The target is the bacterial large ribosomal subunit protein uL29.

Target sequence: MTVKVLEIKDIDKKEIQQRLIEAEEELANLQFQLASHQLDNTAKVRIARRDVAKLRTVLHEIELGIRKPGTKTVPGTKEA

Starting nanobody, numbered sequentially along the chain: QVKLEESGGGLVQAGGSLRLSCAASGSVSILALVGWFRQAPGKEREFVADIILVDGSTYYADSVKGRFTIYRDNYKNTVYLQMNSLKPEDTAVYYCNADNAYGDDEYWGQGTQVTVSS

In silico complex, binder last:
Amino acid sequence: MTVKVLEIKDIDKKEIQQRLIEAEEELANLQFQLASHQLDNTAKVRIARRDVAKLRTVLHEIELGIRKPGTKTVPGTKEA
Amino acid sequence: QVKLEESGGGLVQAGGSLRLSCAASGSVSILALVGWFRQAPGKEREFVADIILVDGSTYYADSVKGRFTIYRDNYKNTVYLQMNSLKPEDTAVYYCNADNAYGDDEYWGQGTQVTVSS
Repeated sequence: MTVKVLEIKDIDKKEIQQRLIEAEEELANLQFQLASHQLDNTAKVRIARRDVAKLRTVLHEIELGIRKPGTKTVPGTKEA
Repeated sequence: QVKLEESGGGLVQAGGSLRLSCAASGSVSILALVGWFRQAPGKEREFVADIILVDGSTYYADSVKGRFTIYRDNYKNTVYLQMNSLKPEDTAVYYCNADNAYGDDEYWGQGTQVTVSS
């Protein structure tokens, strides 16, 4: 469901990029549903926007050299 | 470690404009998404608008689309909500909200009152 940024820190850049593609596709689909009045609950759009924002931020830091990418290809879990 | 301070609220006549500011201080580089919520007396807090800081992507609630504009300016640590064509139903306390890019934490300001008189 929600992408956990702490787990993103530990995975490699290609995995982050793939997750961003998937999150962006989900967001675009929800935004289309909203614009065509097929969706009446903005909470789903906001959750998707949170996921995209986190992934874009972490990827941007890697591209700037502020953050070193991880080496894992499998996401971990985050405690509640 | 992030502090959000809203400002710019006040009393305005219907049809008027206000610009709200949300100034962030502290560990501001951890923020990914900043937005505005509002709560009128006796109602639940509702989403107004948000902006993804890294790229400026915006999203608005239907009730404010076309009248409100959220943006980040050259200061990078301040997000604005330009509110035009204000209606009495826009009367509420407006809260700034920000999400931590590196965790599940979120931050809230103390709110700023907006009152739109007819």

All structures and binding changes described here are a computational model's predictions, not measurements.

What happens when the binder takes I52→Q and S57→Y together in CDR2? I52 rests against the target's R49 and A53, and S57 hydrogen-bonds to R49 through both backbone and side chain. The result is a large predicted loss, and the starting design remains the running best. The model cannot place the variant reliably, so contacts offer no explanation.

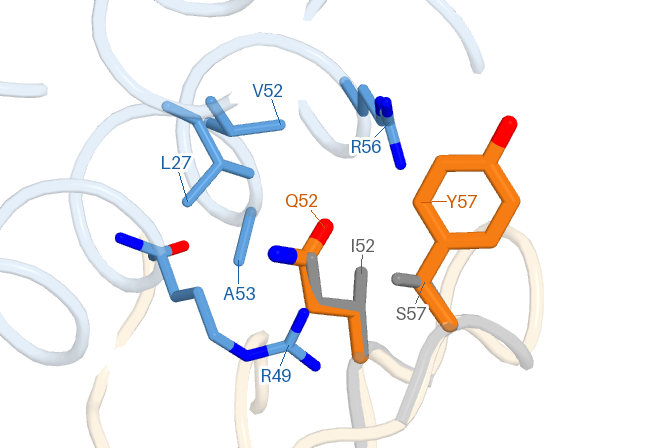
I52→Q and S57→Y, with the variant overlaid on the earlier pose near target R49, A53 and R56; old side chains are gray, new ones orange and target residues blue. In every panel, a dashed line is a polar contact in that particular model; the description keeps to bonds found in a majority of the models.

How does I52→V fare alongside D55→S? The first mutation shortens the side chain lying on target R49 and A53, and the second replaces a salt bridge partner of target R56. This pair is expected to reduce affinity and is dropped. Again no dependable pose emerges, and either mutation could be responsible.

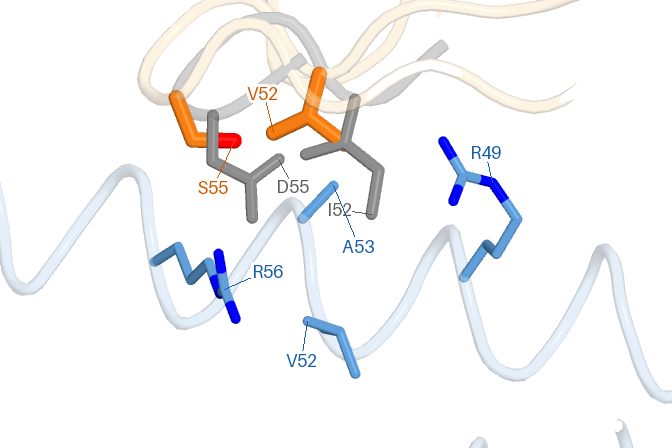
I52→V and D55→S near target R49, A53 and R56.

What about D99→Y with D104→E in CDR3? D99 forms a salt bridge with target R50, while D104 only grazes target K54. The step brings a predicted gain, and both mutations enter the running best. Y99 hydrogen-bonds to R50 and lies against R50 and K54. E104 finds no lasting partner here, and the binder's N97 loses its hydrogen bond to target R46. A ring covering the long stems of basic side chains may be worth more than the salt bridge, though the two mutations are not separated.

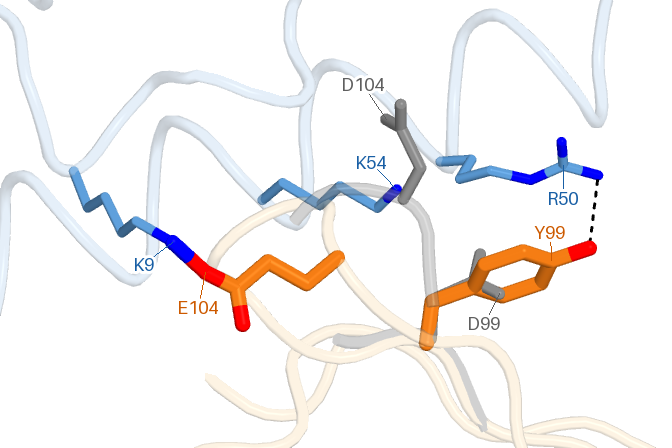
D99→Y and D104→E near target K9, R50 and K54, with the old binder overlaid on the new pose.

How does the binder respond to L31→S and S57→T? L31, in CDR1, brushes the target's T57, and the binder's S57 has its hydrogen bonds to target R49. By the model, this variant is less likely to bind, and it is set aside. S31 makes no consistent contact. The new threonine keeps the backbone bond to R49 but trades the side-chain bond for one to target R56, possibly a poor exchange.

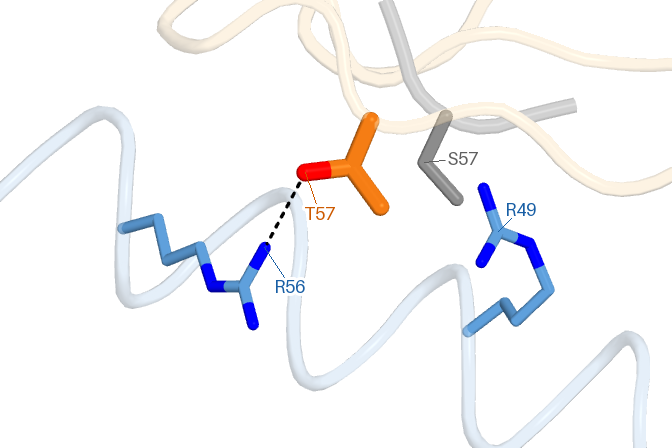
S57→T beside target R49 and R56.

What follows from V54→S and G103→V? The binder's V54, in CDR2, sits against target R56 and H60, and G103 lightly touches target K54. The pair is far inferior by the score and is discarded. S54 only skims the helix, V103 has no stable contact, and the binder's L33 slides from target R50 to R49. Lost nonpolar packing is a plausible cause, as is strain from replacing a flexible glycine.

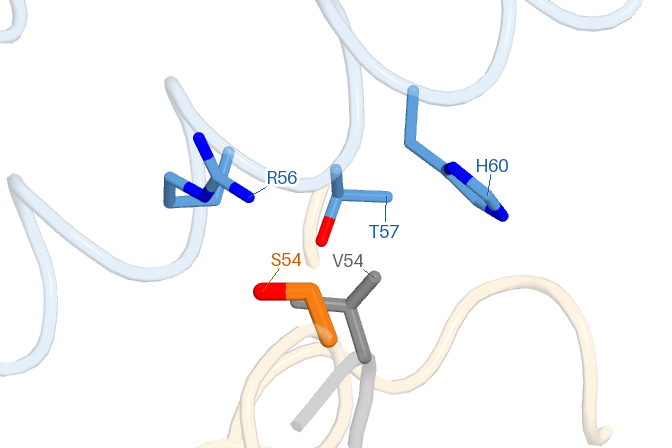
V54→S near target R56, T57 and H60.

Suppose D55→Q and A101→Q are made together: what changes? D55 pairs with the charge of target R56, and A101, in CDR3, contacts target T57. Predicted binding is about the same, so the running best stands. Q55 still leans on R56, Q101 reaches target V58 as well as T57, and the binder's Y102 picks up target K9. Either the salt bridge is dispensable or the added contacts offset its loss.

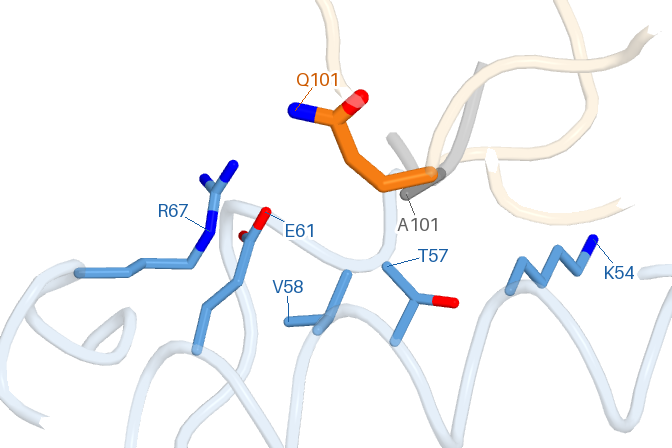
A101→Q near target K54, T57, V58, E61 and R67.

What does I52→R do alone, at the position that covers target R49 and A53? It gives a predicted loss and is not kept. The arginine touches target A53 and R56, but places its positive charge close to both R49 and R56. Repulsion is the likely cost, perhaps along with losing isoleucine's fit.

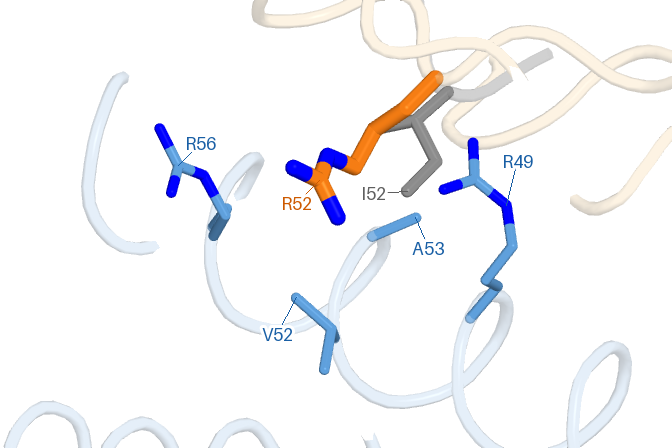
I52→R among target R49, A53 and R56.

And Y102→L, in CDR3? The tyrosine rests on target V58 and R67 and hydrogen-bonds to R67, a loop residue. This mutation is expected to enhance affinity, and it joins the running best. L102 gives up the hydrogen bond and settles against target K9 and R67. A compact nonpolar side chain may fit between their stems better than a ring, and an exposed hydrogen bond often contributes little because water competes for it.

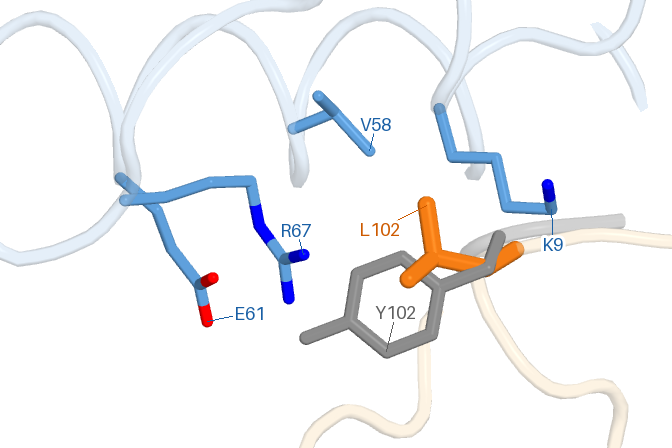
Y102→L near target K9, V58, E61 and R67.

Where do D55→Y and Y99→Q lead? D55 has its salt bridge with target R56, and Y99 both covers and hydrogen-bonds to target R50. The variant is inferior by the score, leaving the running best unchanged. Both new residues still touch their arginines, but both polar links are gone. Since an earlier variant did without the D55 salt bridge, suspicion leans toward position 99, although a bulky Y55 could also be at fault.

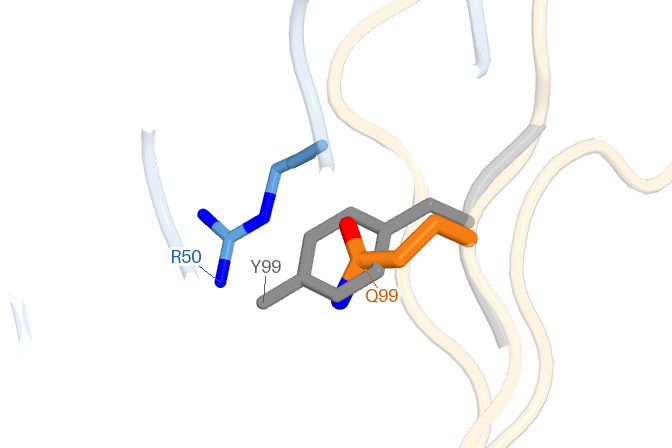
Y99→Q beside target R50.

What is the effect of A32→E with T58→E? A32, in CDR1, nestles against target A53 and K54, while T58, in CDR2, has only a glancing contact with target R49. The predicted loss is large, and neither mutation is retained. The binder shifts on the target: E32 moves to target T57, E58 stays marginal, and Y99 loses its hydrogen bond to target R50, among other rearrangements. Glutamate may be too big for the space at position 32, even on a positively charged surface.

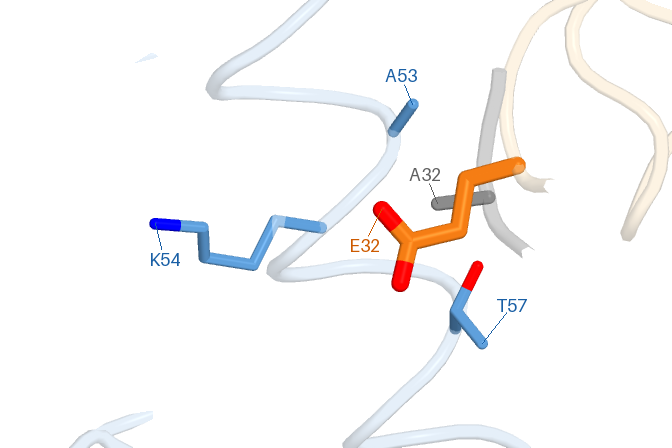
A32→E near target A53, K54 and T57.

How does S57→Q alone compare, given serine's backbone and side-chain bonds to target R49? The model finds it less likely to bind, so serine stays. Q57 preserves only the backbone bond. Its longer, neutral side chain apparently cannot take over the hydroxyl's role.

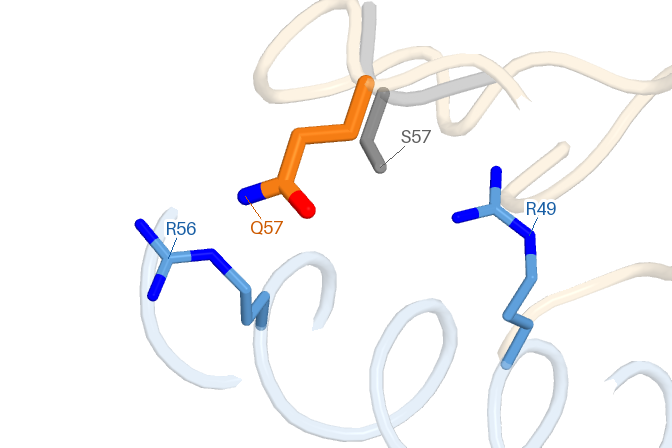
S57→Q beside target R49 and R56.

What if I52→R is combined with E104→D? I52 lies on target R49 and A53, and in the current running best E104 forms a salt bridge with target K54. The combination is expected to reduce affinity sharply and is rejected. D104 keeps the salt bridge, but R52 again sits near the like charges of target R49 and R56, and the binder's A32 loses its hold on A53 and K54. Repulsion probably contributes, as it seemed to when R52 was tried alone.

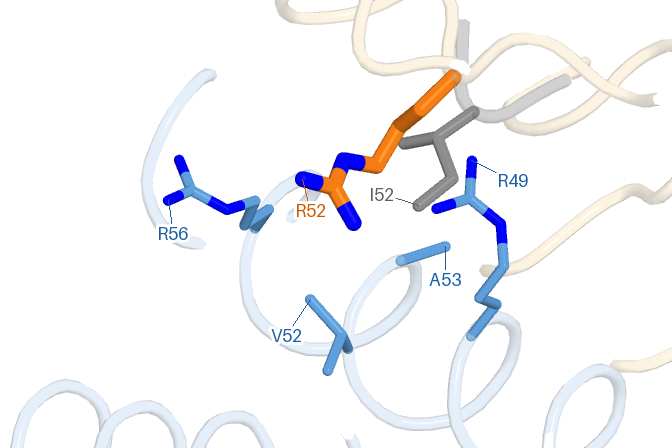
I52→R near target R49, A53 and R56.

What comes of T58→V and Y59→L in CDR2? T58 hardly meets target R49, whereas Y59 spreads across target V45, R46 and R49. The score is essentially level, and the running best is unchanged. The new valine remains peripheral, L59 touches only R49, and the binder's L33 lets go of target A53. The tyrosine's wider reach seems to add little.

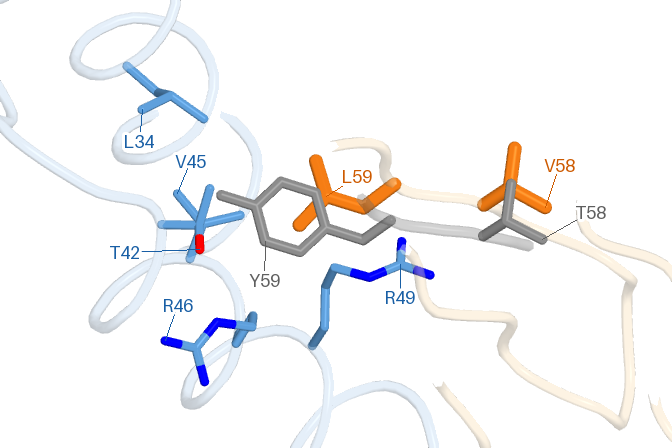
T58→V and Y59→L near target V45, R46 and R49.

What does the model make of D50→Y, which replaces a CDR2 salt bridge partner of target R49? It predicts a large loss, and D50 stays. No trustworthy pose is found, so the cause is uncertain. Removing the charge and forcing in a large ring could both matter, and the aspartate-to-tyrosine swap seen at position 99 evidently does not transfer here.

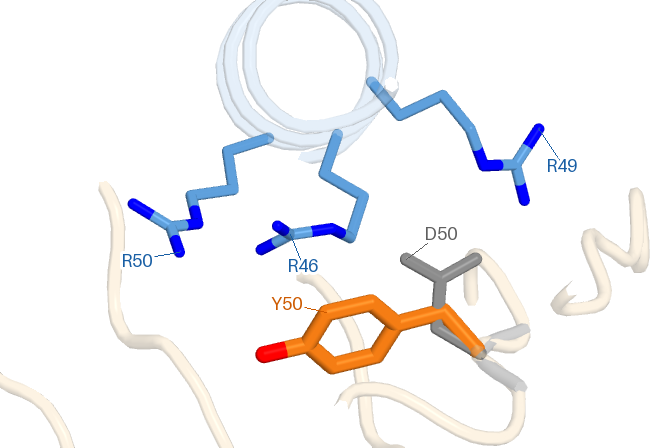
D50→Y near target R46, R49 and R50, with the variant overlaid on the earlier pose.

How do L31→Y and I51→E play out? L31 just brushes target T57, and I51, in CDR2, just brushes target R49. The variant is less likely to bind, by the model, and is left behind. Neither new residue engages the target appreciably. Elsewhere, the binder's E106 gains a salt bridge with target R50, but Y99 and G103 lose their hydrogen bonds to R50 and K54. The effect looks indirect, perhaps because position 51 usually faces a nanobody's core, where charge is costly.

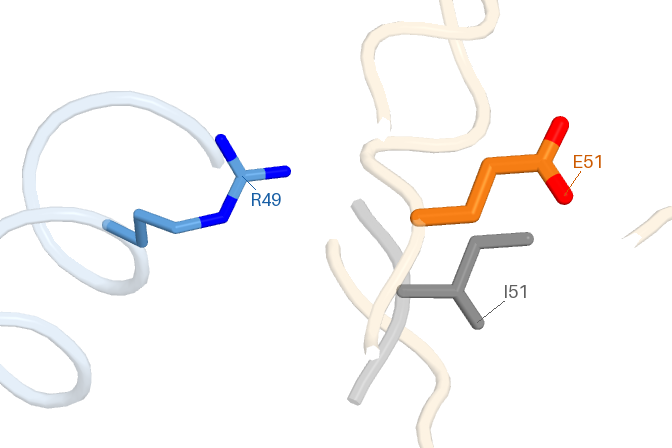
I51→E near target R49.

What about S57→V, which puts a nonpolar group where the hydroxyl bonds to target R49? It is far inferior by the score, and serine is retained. The valine keeps only the backbone bond, and although the binder's F37 and D50 gain some packing, Y59 loses target R46 and Y99 loses its bond to R50. With the glutamine result, this suggests the site prefers a side chain that can bond to R49.

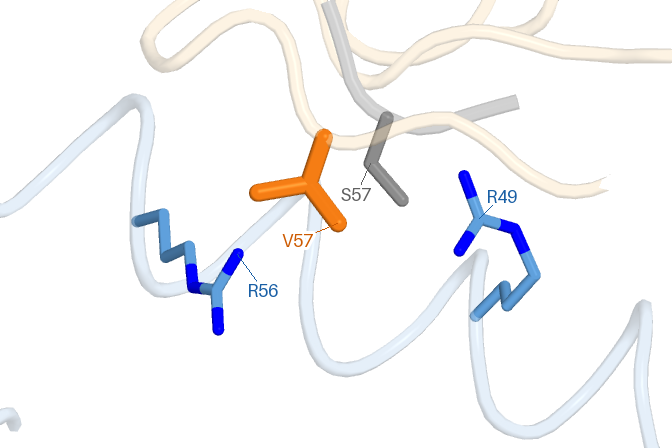
S57→V beside target R49 and R56.

How does Y59→H change matters, given the tyrosine's contacts with target V45, R46 and R49? There is no clear predicted change, and the running best keeps Y59. Histidine holds on to V45 and R49, while the binder's framework residue F37 takes up R46. Position 59 again appears tolerant.

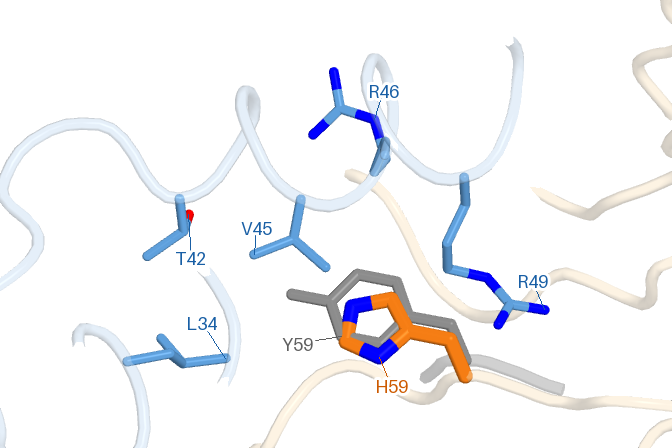
Y59→H near target V45, R46 and R49.

What happens with S57→D and N100→Y? S57 hydrogen-bonds to target R49, and N100, in CDR3, only grazes target K54. The variant is superior by the score and becomes the running best. D57 keeps the backbone bond to R49 and forms salt bridges with both R49 and R56. Y100 remains at the fringe, while its neighbor Y99 gains contact with K54. A short acid between two arginines is the likelier explanation, but a contribution from Y100 cannot be excluded.

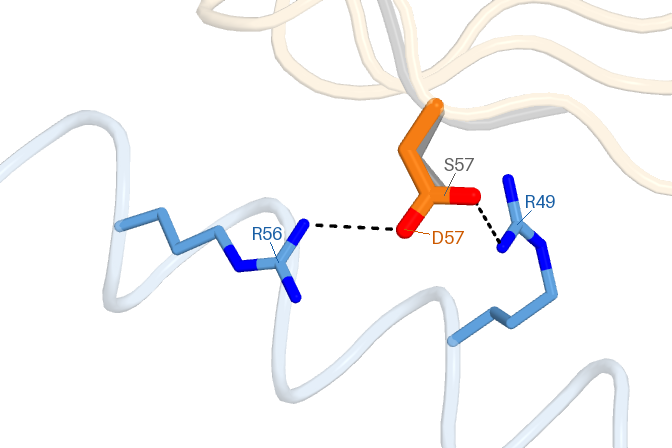
S57→D beside target R49 and R56.

What does T58→Q do at a position that scarcely touches target R49? Predicted affinity stays about level, and threonine is kept. Q58 is just as marginal, which suggests that a neutral side chain here has little influence.

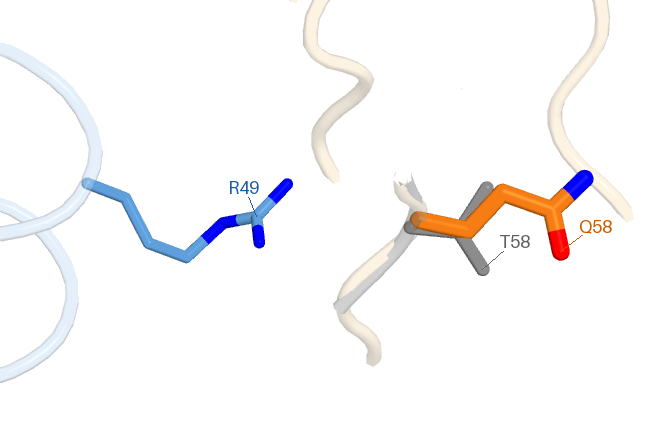
T58→Q near target R49.

The overall best design carries S57→D, D99→Y, N100→Y, Y102→L and D104→E. It is far superior to the start by the score, and its interface is predicted with confidence.

Final sequence: QVKLEESGGGLVQAGGSLRLSCAASGSVSILALVGWFRQAPGKEREFVADIILVDGDTYYADSVKGRFTIYRDNYKNTVYLQMNSLKPEDTAVYYCNAYYALGEDEYWGQGTQVTVSS

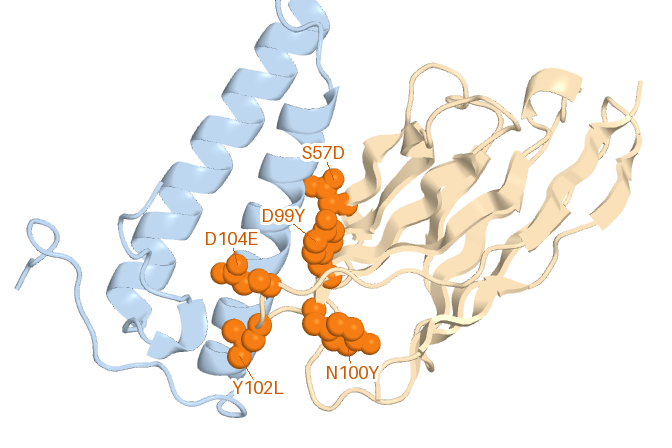
The final complex, with the target in pale blue, the binder in pale orange and the side chains that differ from the start as orange spheres.

Against this target's arginine- and lysine-rich helical face, the predictions favor short acids in specific places. The binder's D50 pairs with target R49, and D57 bridges R49 and R56. D55 also pairs with R56, though it seems more replaceable.

Between the charges, the favored designs use nonpolar packing. They have a small A32 against target A53 and K54, I52 on R49 and A53, and V54 on R56, T57 and H60. In CDR3 they have Y99 covering target R50 and K54, and L102 against I8, K9 and R67. Positions 58 and 59 accept the neutral substitutions tried. The roles of Y100 and E104 are unsettled, and E104 ends up near the like charge of target E7.

The predictions argue against positive charge at binder position 52, tyrosine at 50, and valine or glutamine at 57. They also discourage adding acids indiscriminately, since the variants with glutamate at 32 and 58, or at 51, are predicted losses, albeit in combinations that leave the cause open.